Fitting a nanobody to the toxin RelE

A protein surface that mixes charged side chains, aromatic rings and strand backbone poses an awkward chemical problem. A binder has to cover the greasy parts while finding partners for the polar groups it takes away from water. The site here, on the addiction module toxin RelE from an unclassified Bacteroides, was such a surface. All structures were computed, and every effect on binding was estimated from those models rather than measured.

The target sequence: MIRRIIFHKHHFLEFYQNLDSEVQEKIEYVFYIIRNSEIIPSKFFKSLEGAEGLYEIRIQFSNNIFRIFCFFDEDHIVILLHGLQKKSQKLLKKEIIKAAYLRQEYYREKGIKKS

The starting nanobody: QVQLQESGGGLVQAGGSLRLSCAASGGTFRLGAMAWFRQAPGKAREFAAGISIGGGDTDYEDSVKGRFTISRDNAKNTMYLQMNSLKPEDTAVYYCAAGLSDLGSDAGDPNNWAYWGKGTQVTVSS

Modelled complex:
């Protein structure tokens, strides 16, 4: 295991719990890849253009695309922020802004605890 | 899907020891962490100890530090809680929990844990 995946609060878990079991299984497979593979295949993991340091985990099941926004706190710690199912490009921009806000929240809370 | 089964609870005198086990089955490759919560009569379910599966990082509630040791056998998908120097206030139902997230700063929130066992009773007599 070469990476850790940590959920920031429970936004992702709330999203995850409402998904069909087959989608849940694909997400868990991709998490296994992220935790254990030196190179994460780009079909599962991409940087977000115009959002420095943010990434998306992508899961495709049938005609549906699921996206999980995340970032690296350290080289090997992946912080999951929230997930969504396929959206219009306009709504996707709103969800990226939400992900950036959640990352700021993560660091604010970490600074309080660590100081 | 993931199923958790606790064992090892029982009655013990104050100062004694018990070892709890939690066997996990059904898709355990998906787990990032496991934990023990406990619920004393009339109280909320509270975090006692947790362990990250991949890194072995551990966390303990202050009242059990130095007395309880959490460990895991990866080959058996089994988590253990060695409880030493038991006190009457350790009396509770102990629950195994498992989550998709690795162990983080909000491990104490029961809502962050996706899978739960049915619990095992630990009773510490004076």

Residues are numbered sequentially along each chain, with no antibody scheme. In the starting model, the nanobody's third binding loop, CDR3, laid Leu100, Ser101 and Asp102 against the target strand running from Arg4 to Phe7. Arg30 in CDR1 paired with target Glu28, and Asp57 in CDR2 with target Arg4. A script made each mutant from the best design so far, the incumbent.

The first mutant combined G54K in CDR2 with D102S in CDR3, and predicted affinity fell sharply. Gly54 had only grazed target Met1, whereas Asp102 had hydrogen-bonded to the backbone of target Ile5 and formed a salt bridge with Arg35. The mutant could not be placed reliably. Removing an acid and adding a base near target arginines probably suited the site poorly, though neither edit could be blamed alone.

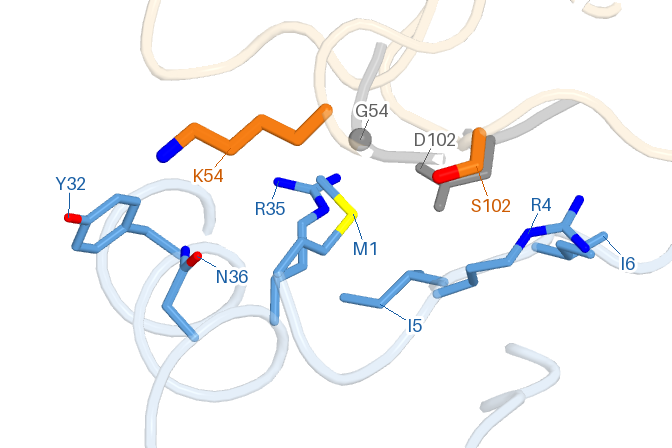
D102S and G54K, with old side chains in gray, new ones in orange, and target residues including Met1, Arg4, Ile5 and Arg35 in blue. These views use one predicted model apiece and draw its polar contacts as dashes; the discussion ignores those that don't recur across predictions.

G32D in CDR1 with L100T in CDR3 gave a large predicted loss. Leu100 had rested against target Phe7, Tyr16 and Glu28, while Gly32 had scarcely reached target Arg35. No dependable model of the new complex emerged. Threonine may have been too short and polar for the aromatic patch, but the added aspartate could also have contributed.

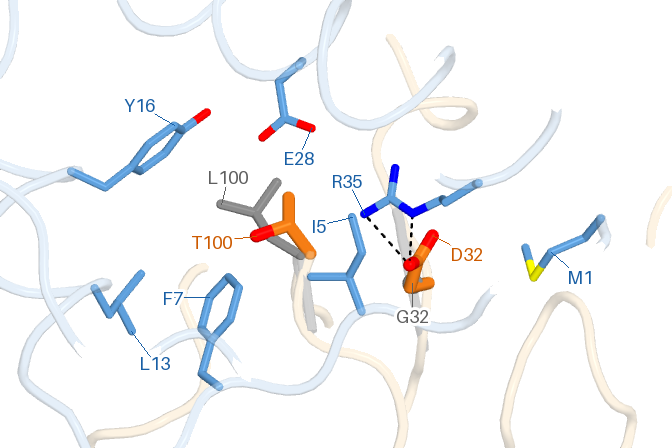
L100T and G32D near target Phe7, Tyr16, Glu28 and Arg35.

S52N in CDR2 and N112F in CDR3 were together predicted to strengthen binding. Ser52 had lacked a steady partner, but Asn52 settled against target Arg4. Phe112 exchanged the asparagine's glancing contacts for packing on target Phe7, a natural partner for an aromatic ring. Target Arg4 also gained a hydrogen bond from the binder's Gly54 backbone and a salt bridge with Asp102. Either edit could have been responsible, and both entered the incumbent.

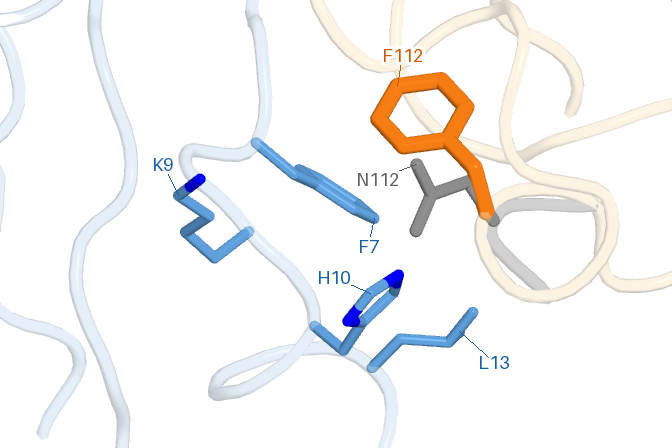
N112F beside target Phe7, Lys9, His10 and Leu13.

With G32P in CDR1 and N52D in CDR2, predicted affinity fell. Pro32 pressed against target Arg35, and Asp52 turned simple packing on target Arg4 into a salt bridge. However, binder Arg30 let go of target Glu28, and Gly54 lost its backbone bond to Arg4, which may have outweighed the new contacts.

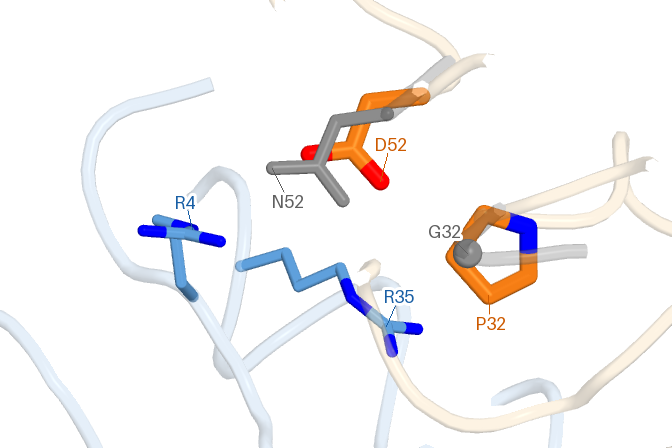
N52D and G32P with target Arg4 and Arg35.

The CDR3 edits S101N and Y115E brought a predicted loss. Ser101 had hydrogen-bonded to the backbone of target Phe7; Asn101 kept the packing but not the bond. Glu115 gave up the tyrosine's faint contact with target Tyr16. Binder Asn52, Gly54 and Asp102 also lost interactions with target Arg4, suggesting a disturbance that spread between loops.

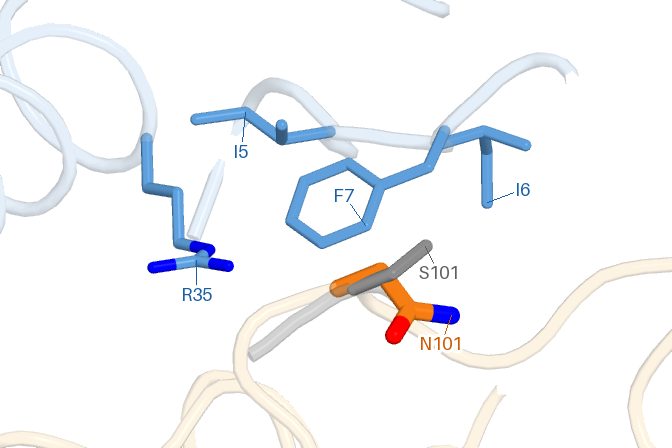
S101N alongside target Ile5, Ile6, Phe7 and Arg35.

S101T alone was predicted to weaken binding. Threonine preserved the bond to target Phe7 and added one to the Ile5 backbone, yet binder Asn52, Gly54 and Asp57 all lost interactions with target Arg4. The extra methyl group may have shifted how the nanobody sat on the strand, at CDR2's expense.

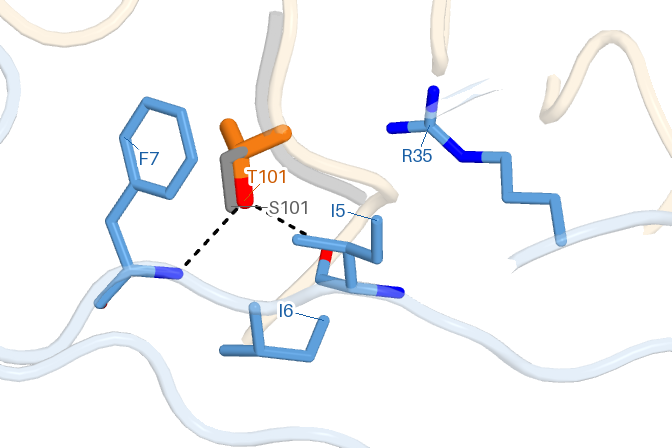
S101T alongside target Ile5, Ile6, Phe7 and Arg35.

F29L in CDR1 with G54A in CDR2 left predicted affinity about the same. Phe29 had no stable contact in the incumbent, and Leu29 merely brushed target Tyr32. Ala54 kept the backbone bond to target Arg4 and added packing on Met1. These small additions brought no evident benefit, so the incumbent stayed.

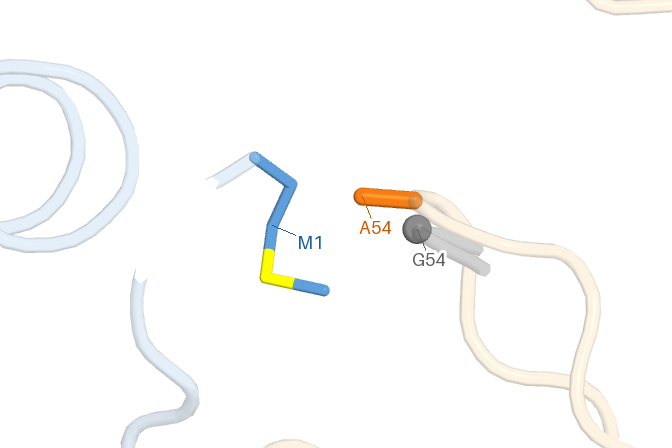
G54A next to target Met1.

L100Y and Y115N, both in CDR3, produced a large predicted loss. Tyr100 still covered target Phe7 and Tyr16 and also reached Leu13, but it lacked the leucine's backbone bond to target Arg35. Asn115 found no steady partner, and the binder's hold on target Glu28 and Arg4 loosened. The bulkier ring may have displaced the loop, although losing Tyr115 could also have mattered.

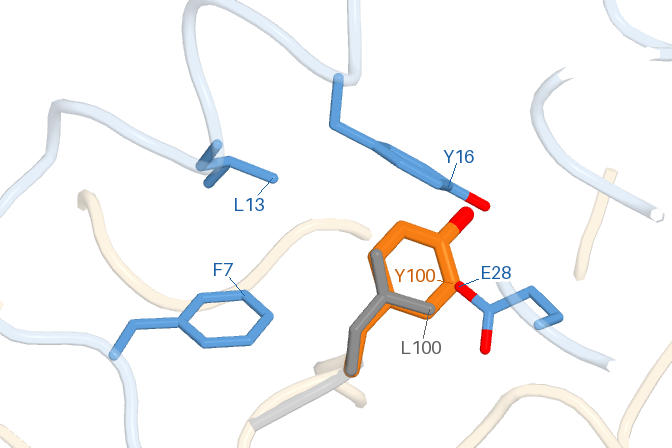
L100Y among target Phe7, Leu13, Tyr16 and Glu28.

S101A in CDR3 lowered predicted affinity. Alanine still lay against target Phe7 but had no hydroxyl to bond with its backbone, and the contacts around target Arg4 thinned again. Taken with asparagine and threonine, this suggested that the position needed both a hydroxyl and a small, unbranched shape.

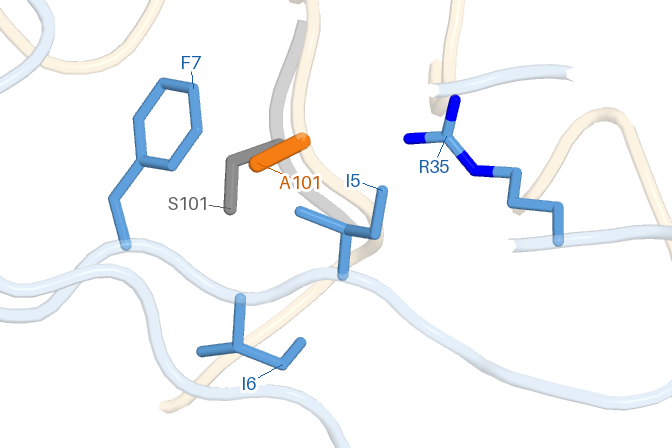
S101A alongside target Ile5, Ile6, Phe7 and Arg35.

G54R in CDR2 with D109T in CDR3 gave a predicted gain. Arg54 retained the glycine's backbone bond to target Arg4 and laid its long side chain against Met1 and Arg35. Thr109 dropped the aspartate's hydrogen bond and packing with target His10, while binder Asp102 recovered a bond to the target's Ile5 backbone. The added packing may have outweighed repulsion between Arg54 and target Arg35, but the edits were not tested separately. Both were carried forward.

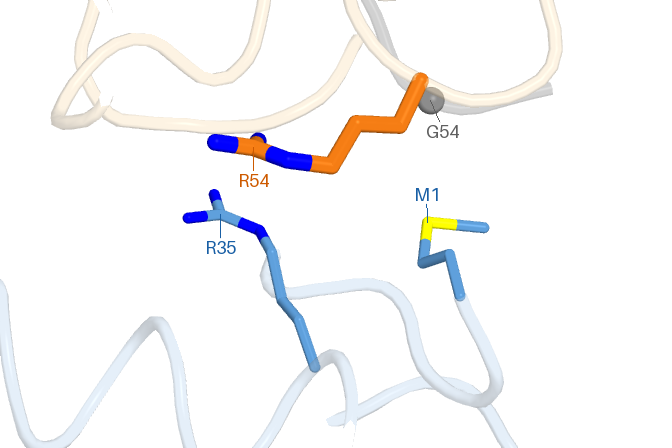
G54R with target Met1 and Arg35.

D57P in CDR2 was predicted to weaken binding. The aspartate's salt bridge with target Arg4 gave way to a marginal touch, and binder Asn52 and Arg54 lost their interactions with that arginine too. The acid probably helped organize this cluster, though proline's rigid backbone may have added to the cost.

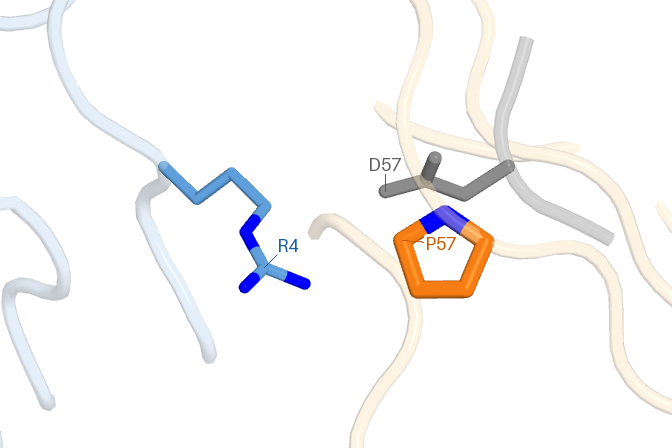
D57P beside target Arg4.

When D106V and N111L were made in CDR3, predicted affinity fell steeply. Asp106 had hydrogen-bonded to the backbone of target Lys9, which a valine side chain cannot do. Position 111 made only faint contacts before and after, and binder Ser105 lost a hydrogen bond and packing with target Lys113. The missing polar contacts were a plausible cause, even though valine removed an acid from near target Glu109.

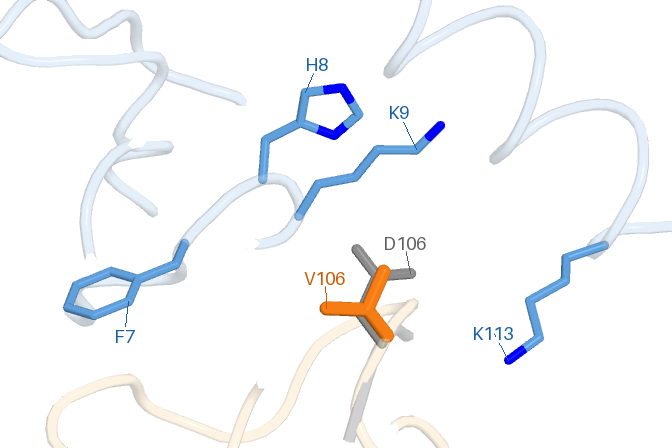
D106V near target Phe7, His8, Lys9 and Lys113.

N52D in CDR2, now on its own, resulted in a predicted loss. Asp52 again replaced packing with a salt bridge to target Arg4, but binder Asp102 lost its own bridge to that residue and Arg54 lost its backbone bond. The new acid seemed to compete for an arginine that was already well supplied with partners.

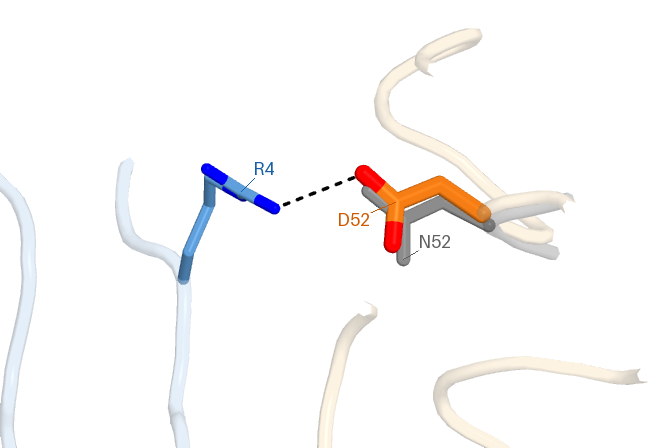
N52D beside target Arg4.

D102F in CDR3 was predicted to weaken binding greatly. Asp102 had bridged target Arg4 and Arg35 while bonding to the Ile5 backbone, and with phenylalanine no convincing bound arrangement was found. Together with the earlier mutant containing D102S, this pointed to a need for a compact acid between the arginines.

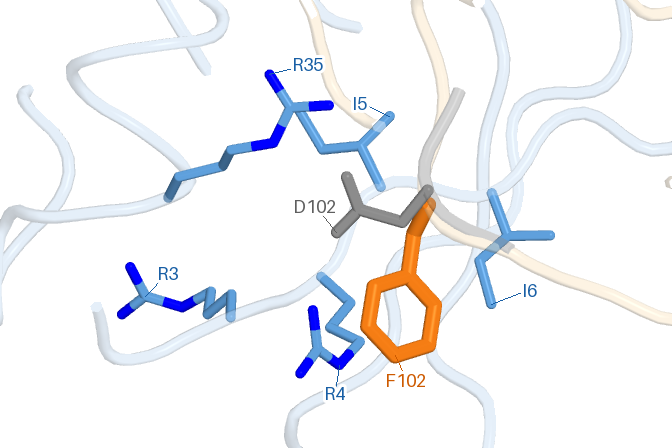
D102F laid onto the earlier design's pose, with target residues including Arg4, Ile5 and Arg35.

With S105P in CDR3, predicted affinity rose, and the edit was kept. Ser105 had hydrogen-bonded to and packed against target Lys113, whereas Pro105 only skimmed target Ile6 and Tyr106. Binder Asp106 gained a salt bridge with target Lys9, while Asp102 lost a bond to the target's Ile5 backbone. The proline's own contacts did not explain the gain; it may have stiffened the loop in a useful shape.

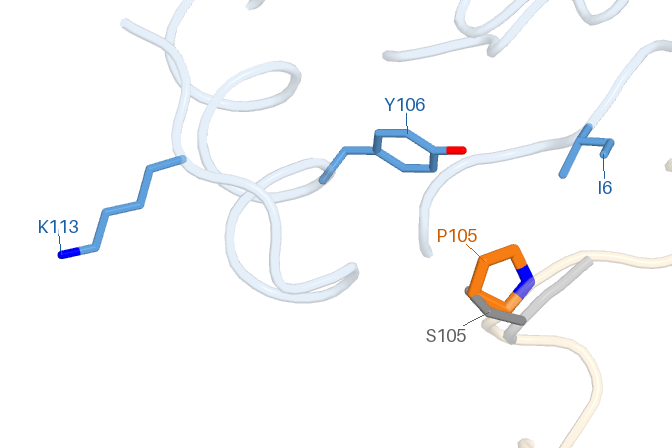
S105P with target Ile6, Tyr106 and Lys113.

The best design overall carried S52N, G54R, S105P, D109T and N112F. It showed a large predicted gain over the start, and its interface was modelled with confidence.

Its sequence: QVQLQESGGGLVQAGGSLRLSCAASGGTFRLGAMAWFRQAPGKAREFAAGINIRGGDTDYEDSVKGRFTISRDNAKNTMYLQMNSLKPEDTAVYYCAAGLSDLGPDAGTPNFWAYWGKGTQVTVSS

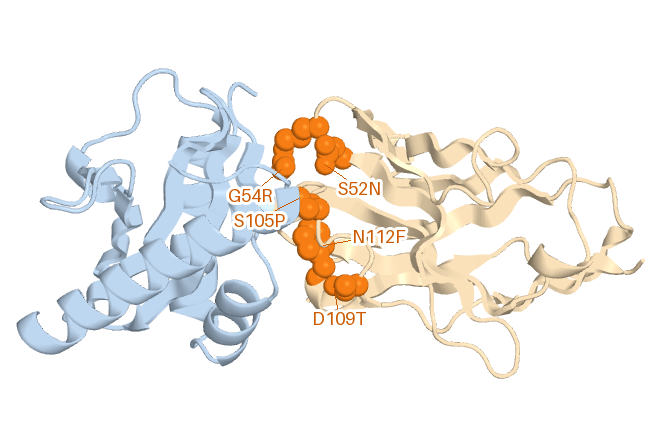
The whole final complex, with the target in pale blue, the binder in pale orange, and side chains that differ from the start as orange spheres.

Against this target, the predictions favored a CDR3 that followed the strand closely: a medium-sized hydrophobic Leu100 on target Phe7 and Tyr16, a small Ser101 bonding to the Phe7 backbone, and an acidic Asp102 between target Arg4 and Arg35. They favored surrounding Arg4 from CDR2 with neutral Asn52, acidic Asp57 and the backbone of residue 54. At the flanks, binder Arg30 paired with target Glu28, and Asp106 with target Lys9. Proline was preferred to serine at binder position 105, while Arg54, Thr109 and Phe112 were supported only as parts of paired edits.

The predictions disfavored removing the binder's acids at 57 or 102, adding one at 52, or replacing Ser101. Evidence from paired edits also argued against changing Leu100 or Asp106. Above all, they warned against gaining a new contact at the expense of those already gathered around target Arg4.